Interviewer: The target is a winged helix DNA-binding protein from an Armatimonadota bacterium: MSQSPDKMEITGWQLVEGVWGFLNVVFDHACPVLDKHGLHQKSLVLLALLNVADTAQELARLLRTPSSSLSYLLKEMEEKGLIERTIDARDKRKFRFVRTPKGDAAHEAGRDAINAAVAERFAALSDDEQRTLKAALPLLHRLQ

The starting nanobody is: EVQLVESGGGLVQAGGSLRLSCVASGITIEGDMMAWYRQPPGNERDWVATILDDITLYADSVKGRFTVSRDNAKNTLYLQMNSLEPEDTATYYCWDYNNYIWGQGTLVTVSS

Designer: Every structure and binding outcome here is computed rather than measured.

Interviewer: Numbering sequentially along each chain, binder Thr28 in CDR1 has no steady target contact. What is expected of T28D?

Designer: Probably unchanged binding. Aspartate makes no steady contact either, so the starting design remains the current lead.

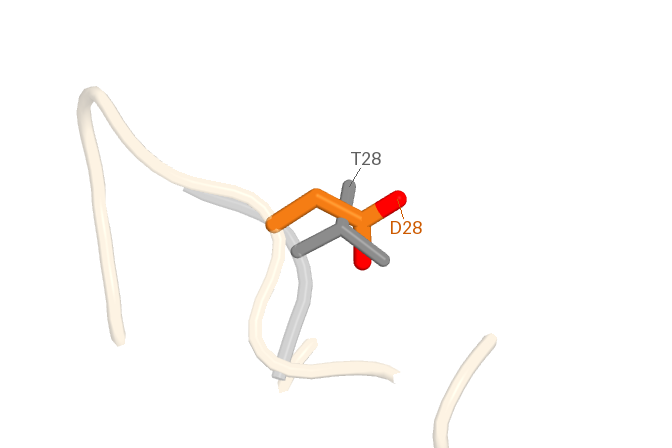
T28D, with the old side chain gray, the new one orange, and no target residue (otherwise blue) near enough to draw. Dashes in these pictures mark polar contacts in a single prediction; only those that persist from model to model count as bonds in the text.

Interviewer: Binder Ile101 in CDR3 also lacks a steady contact. Does I101L favor binding or disfavor it?

Designer: Neither, the prediction suggests, so isoleucine stays. Leucine grazes target Val52, while binder Asp54 loses its salt bridge to target Arg131.

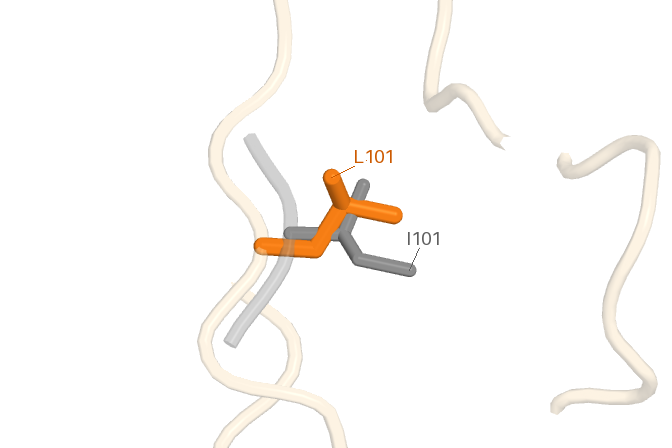
I101L, with no target residue near enough to draw.

Interviewer: Binder Leu57 in CDR2 rests against target Pro138 and Leu139. Which binds more tightly, the L57Y variant or the current lead?

Designer: The variant, as modelled, and it becomes the lead. Tyrosine keeps those contacts, reaches target Ala135 and hydrogen-bonds to its backbone. A ring with a polar tip seems to suit this nonpolar stretch of helix.

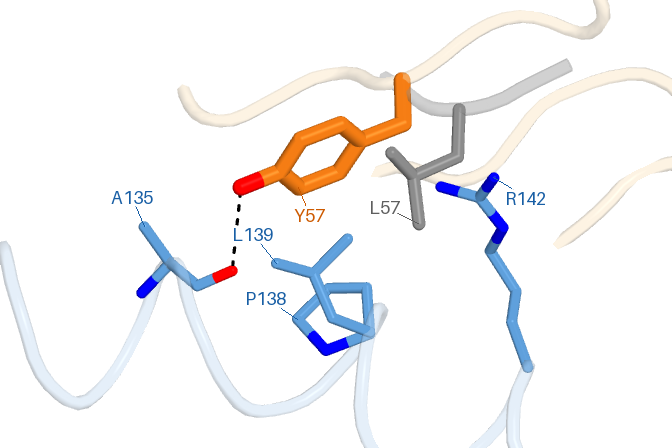
L57Y beside target Ala135, Pro138, Leu139 and Arg142.

Interviewer: Binder Ile55 lies against target Arg131, Lys134 and Ala135. Would I55K bind less well?

Designer: Yes, it is predicted to bind far less well, with no reliable pose. The two basic target residues probably repel the added positive charge.

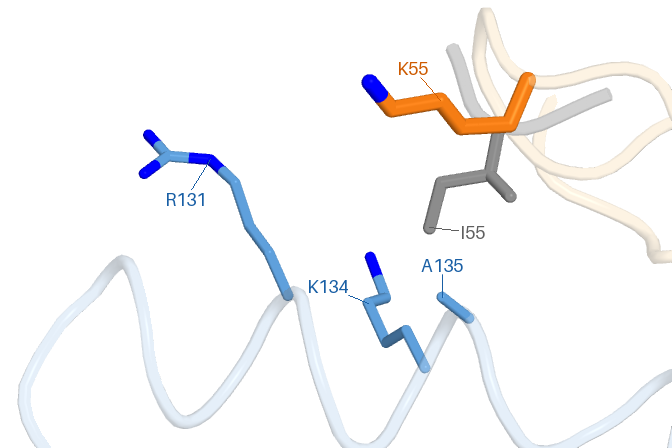
I55K beside target Arg131, Lys134 and Ala135.

Interviewer: Binder Tyr97 in CDR3 touches target His141. What is the expected outcome of Y97H?

Designer: Probably similar binding, so tyrosine stays. Histidine also meets His141, suggesting that either ring serves.

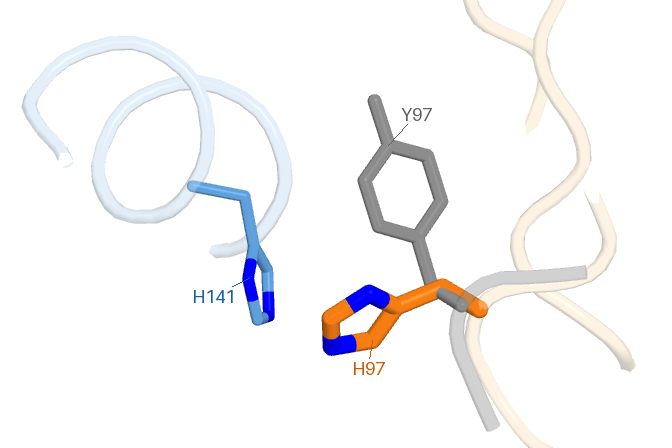
Y97H beside target His141.

Interviewer: Binder Leu52 in CDR2 contacts target Lys134 and Leu137. Does L52D help or hurt?

Designer: It hurts predicted binding greatly, and no convincing pose emerges. Despite the nearby lysine, the site probably needs nonpolar packing and penalizes a buried charge.

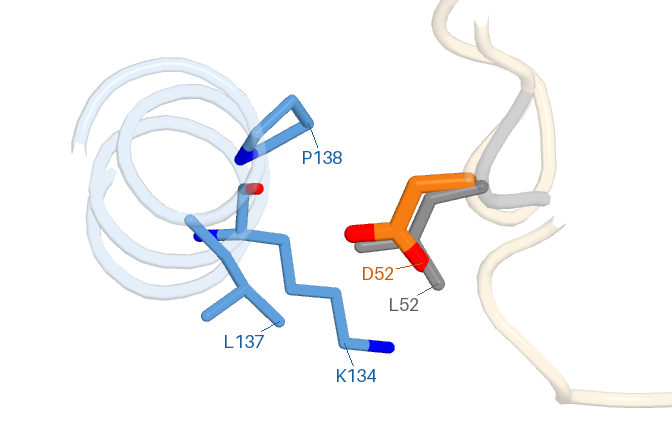
L52D, laid onto the earlier design's pose, beside target Lys134, Leu137 and Pro138.

Interviewer: Binder Asp54 forms a salt bridge with target Arg131, and binder Tyr57 touches target Ala135, Pro138 and Leu139. Which binds more tightly, D54Q with Y57E or the current lead?

Designer: The lead, by a wide predicted margin. The variant cannot be placed reliably. Losing either the charge pair or the ring could be responsible, and their effects cannot be separated.

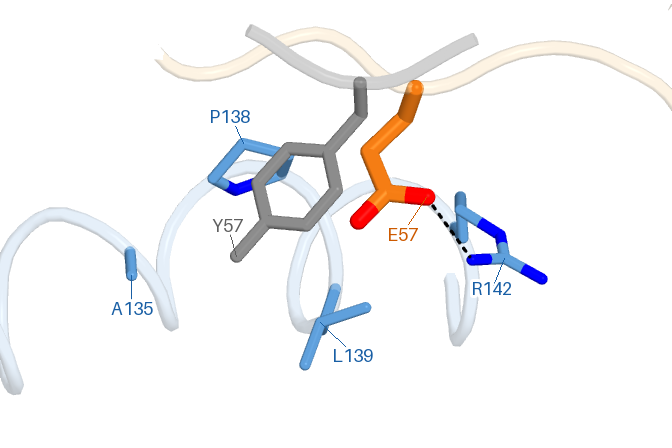
Y57E beside target Ala135, Pro138, Leu139 and Arg142.

Interviewer: Binder Met33 in CDR1 sits against target Leu137, Pro138 and His141. Would M33E bind less well?

Designer: No, it is predicted to bind better and is carried forward. Glutamate still touches Pro138 and His141, and hydrogen-bonds to the histidine. That bond apparently outweighs some lost packing, including binder Leu52 against target Leu137 and binder Tyr57 against target Ala135.

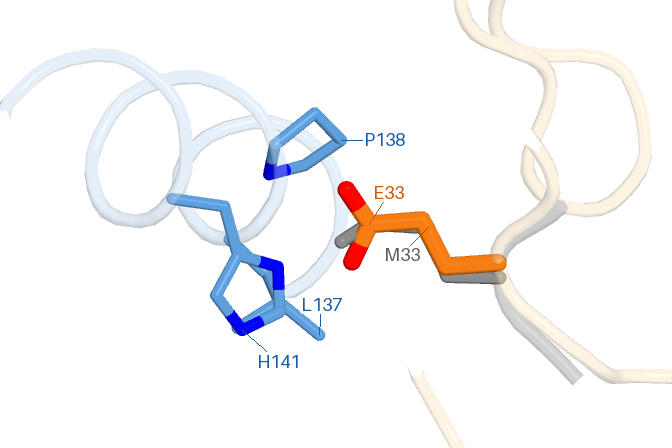
M33E beside target Leu137, Pro138 and His141.

Interviewer: Binder Tyr57 bonds to target Ala135 and covers Pro138 and Leu139, while binder Ile101 now brushes target Asn51 and Val52. What is expected of Y57G with I101W?

Designer: Probably much weaker binding. Glycine holds no steady contact, and tryptophan only skims Asn51. Removing tyrosine is the likelier cause, though neither change is isolated.

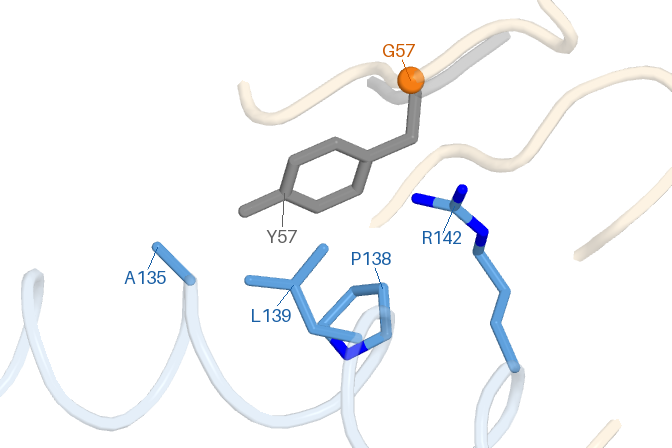
Y57G beside target Ala135, Pro138, Leu139 and Arg142.

Interviewer: Binder Asp53 forms a salt bridge with target Lys134. Does D53N favor binding or disfavor it?

Designer: It disfavors it in the prediction. Asparagine is similar in size but neutral, and makes no lasting contact, so the charge appears to matter.

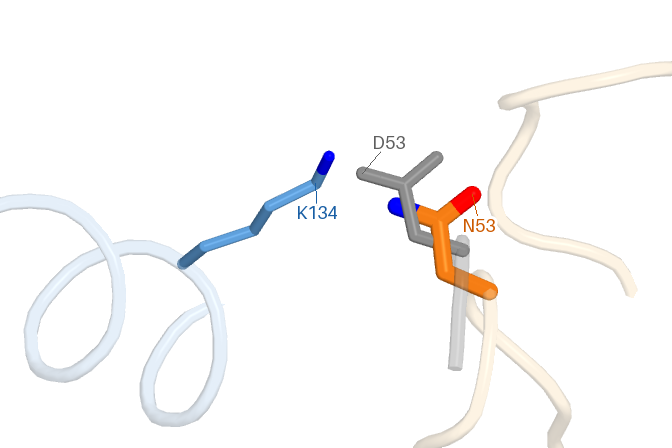
D53N beside target Lys134.

Interviewer: Binder Asn98 in CDR3 hydrogen-bonds through its backbone to target Arg111. Which binds more tightly, N98Y or the current lead?

Designer: N98Y is computed to, and it takes over as lead. Tyrosine preserves the backbone bond, lies against Arg111 and hydrogen-bonds to target Asn115. Its longer reach plausibly puts the side chain to work.

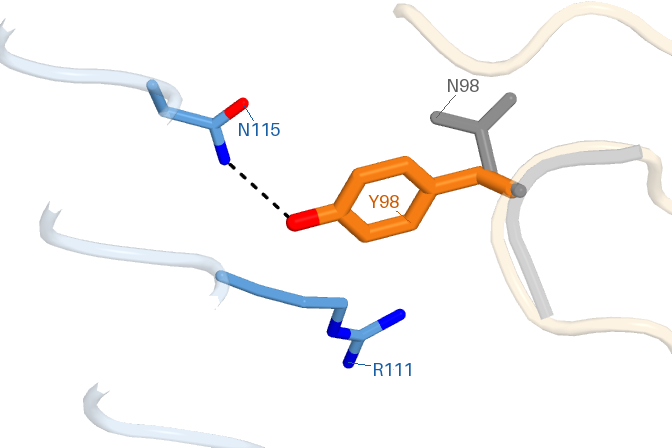
N98Y beside target Arg111 and Asn115.

Interviewer: Binder Glu33 touches target Pro138 and bonds to His141. Would E33L bind less well?

Designer: Yes, modelled binding weakens. Leucine contacts target Leu137, Pro138 and His141, like methionine, but cannot make the hydrogen bond. That supports a preference for a polar partner here.

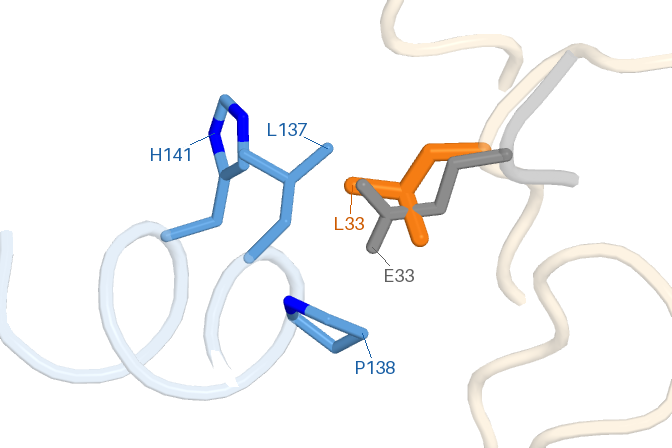
E33L beside target Leu137, Pro138 and His141.

Interviewer: Binder Asp32 in CDR1 has no steady contact, and binder Tyr100 in CDR3 rests on target Ala48 and Leu49. What is expected of D32N with Y100L?

Designer: Probably improved binding, and both changes join the lead. Asparagine remains without a steady partner, and leucine touches the same two residues. Leucine may fit that nonpolar patch better, but the contacts don't explain the gain, and neither change can be credited alone.

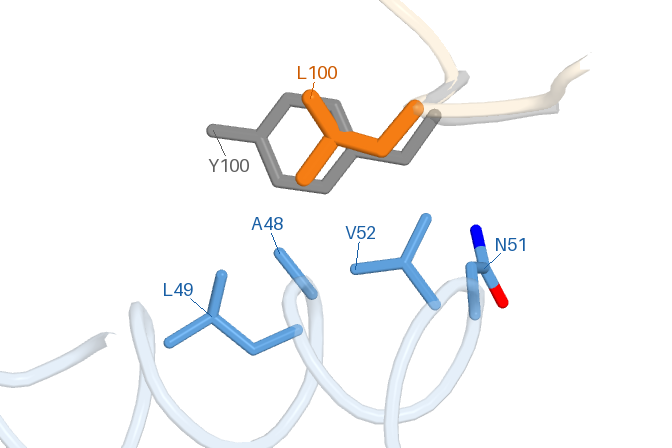
Y100L beside target Ala48, Leu49, Asn51 and Val52.

Interviewer: Binder Glu33 bonds to target His141. Binder Asn99 bonds to target Arg111 and, through its own backbone, to target Asn51. Does E33H with N99S help or hurt?

Designer: The pair sharply lowers predicted binding and leaves no dependable pose. Both side-chain hydrogen bonds may be lost, though this variant alone cannot apportion the damage.

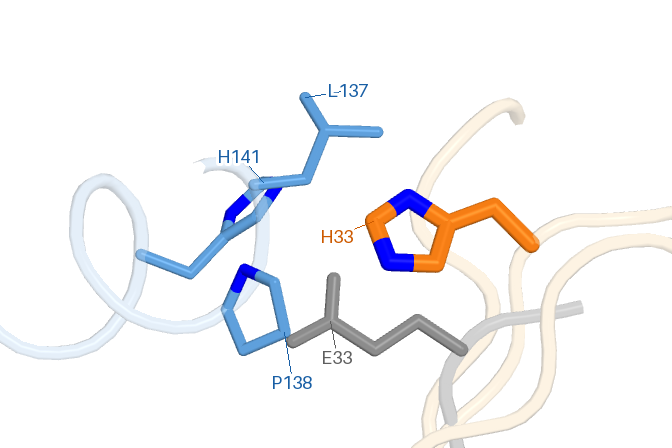
E33H beside target Leu137, Pro138 and His141.

Interviewer: Binder Tyr98 engages target Arg111 and Asn115. Which binds more tightly, Y98D or the current lead?

Designer: The lead is predicted to bind far more tightly. Aspartate retains only the backbone bond to Arg111 and forms no salt bridge. A negative charge apparently cannot replace the ring and its hydroxyl.

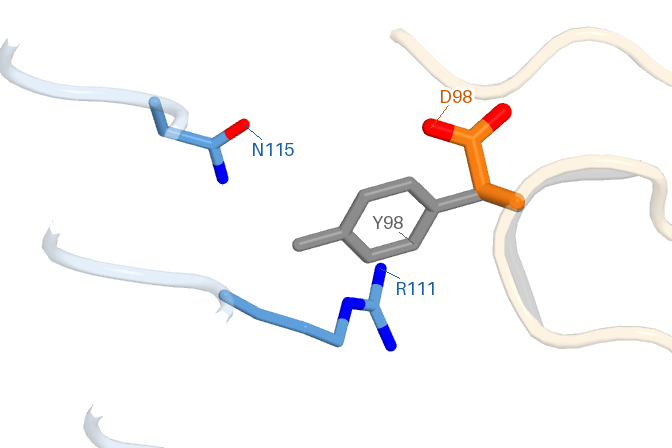
Y98D beside target Arg111 and Asn115.

Interviewer: Would Y98W, replacing that same tyrosine against target Arg111 and Asn115, bind less well?

Designer: Yes, less well, as computed. Tryptophan keeps the backbone bond and packing with Arg111, which may explain why it suffers less than aspartate. But the Asn115 bond disappears, as does the bond from binder Asn99 to target Arg111.

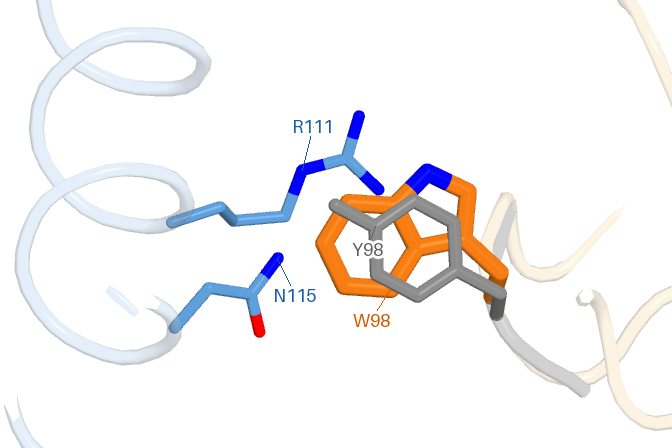
Y98W beside target Arg111 and Asn115.

Interviewer: In the current lead, binder Asn99 bonds to target Asn51 and Arg111. What is expected of N99S alone?

Designer: Probably diminished binding. Serine keeps the backbone bond to Asn51 but loses Arg111, perhaps because it is too short. The drop is smaller than when E33H accompanies it, suggesting that the histidine does harm of its own.

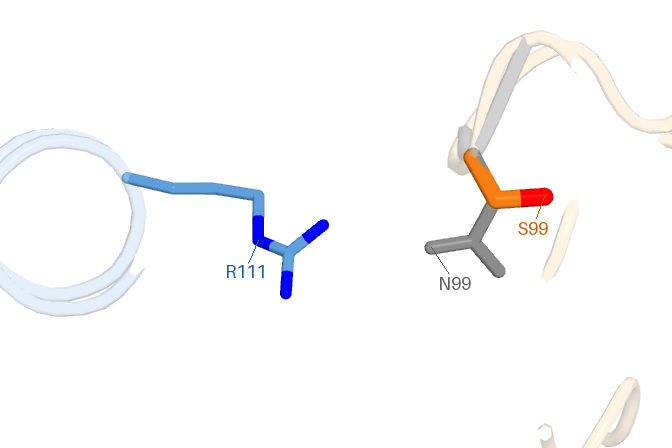
N99S beside target Arg111.

Interviewer: Binder Glu33 sits against target Pro138 and His141, bonding to the latter. Does E33W favor binding or disfavor it?

Designer: It strongly disfavors predicted binding, and the pose becomes uncertain. Tryptophan is probably too bulky here, and it lacks glutamate's hydrogen-bond acceptors.

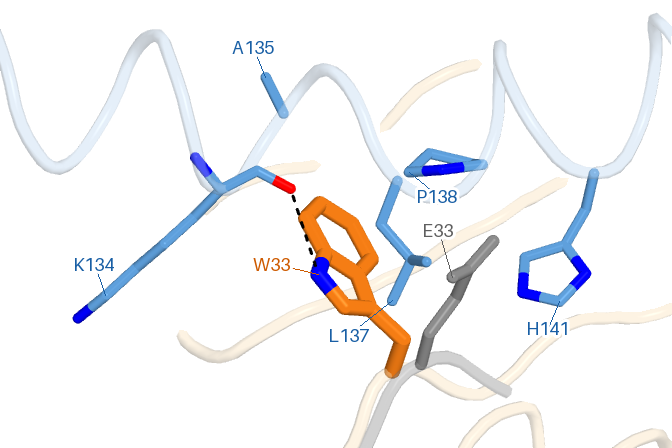
E33W beside target Lys134, Ala135, Leu137, Pro138 and His141.

Interviewer: Which design comes out best overall?

Designer: The one carrying D32N, M33E, L57Y, N98Y and Y100L. It is predicted to bind far better than the start, with a confidently modelled interface: EVQLVESGGGLVQAGGSLRLSCVASGITIEGNEMAWYRQPPGNERDWVATILDDITYYADSVKGRFTVSRDNAKNTLYLQMNSLEPEDTATYYCWDYYNLIWGQGTLVTVSS

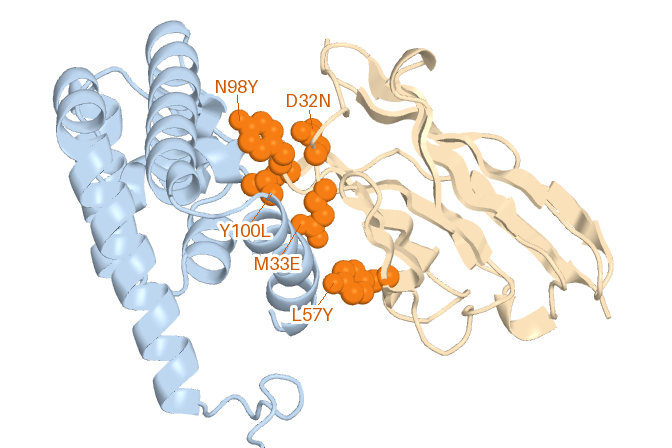
The final complex, with the target pale blue, the binder pale orange and the changed side chains as orange spheres.

Interviewer: What does this target want from a binder?

Designer: Along the target's helical stretch from Arg131 to Arg142, the predictions favor acidic residues beside nonpolar packing. Binder Asp53 and Asp54 pair with target Lys134 and Arg131 respectively, with firmer evidence for Asp53. Binder Leu52 and Ile55 supply nonpolar surface, and Tyr57 adds a ring that bonds to the target backbone. At binder position 33, glutamate bonding to target His141 fares best of the residues tried.

In CDR3, they favor Tyr98, whose ring and hydroxyl engage target Arg111 and Asn115, and Asn99, which bonds to target Asn51 and Arg111. Binder Leu100 covers target Ala48 and Leu49, though its benefit is seen only alongside D32N. Binder position 97 accepts tyrosine or histidine, while binder Trp47, Thr50 and Trp95 make contacts whose importance is untested.

On the binder, the predictions argue against a positive charge at 55, aspartate at 52 or 98, neutralizing 53 and shortening 99. They also disfavor leucine or bulky rings at 33, tryptophan at 98 and, judging only from paired changes, removing the ring at 57.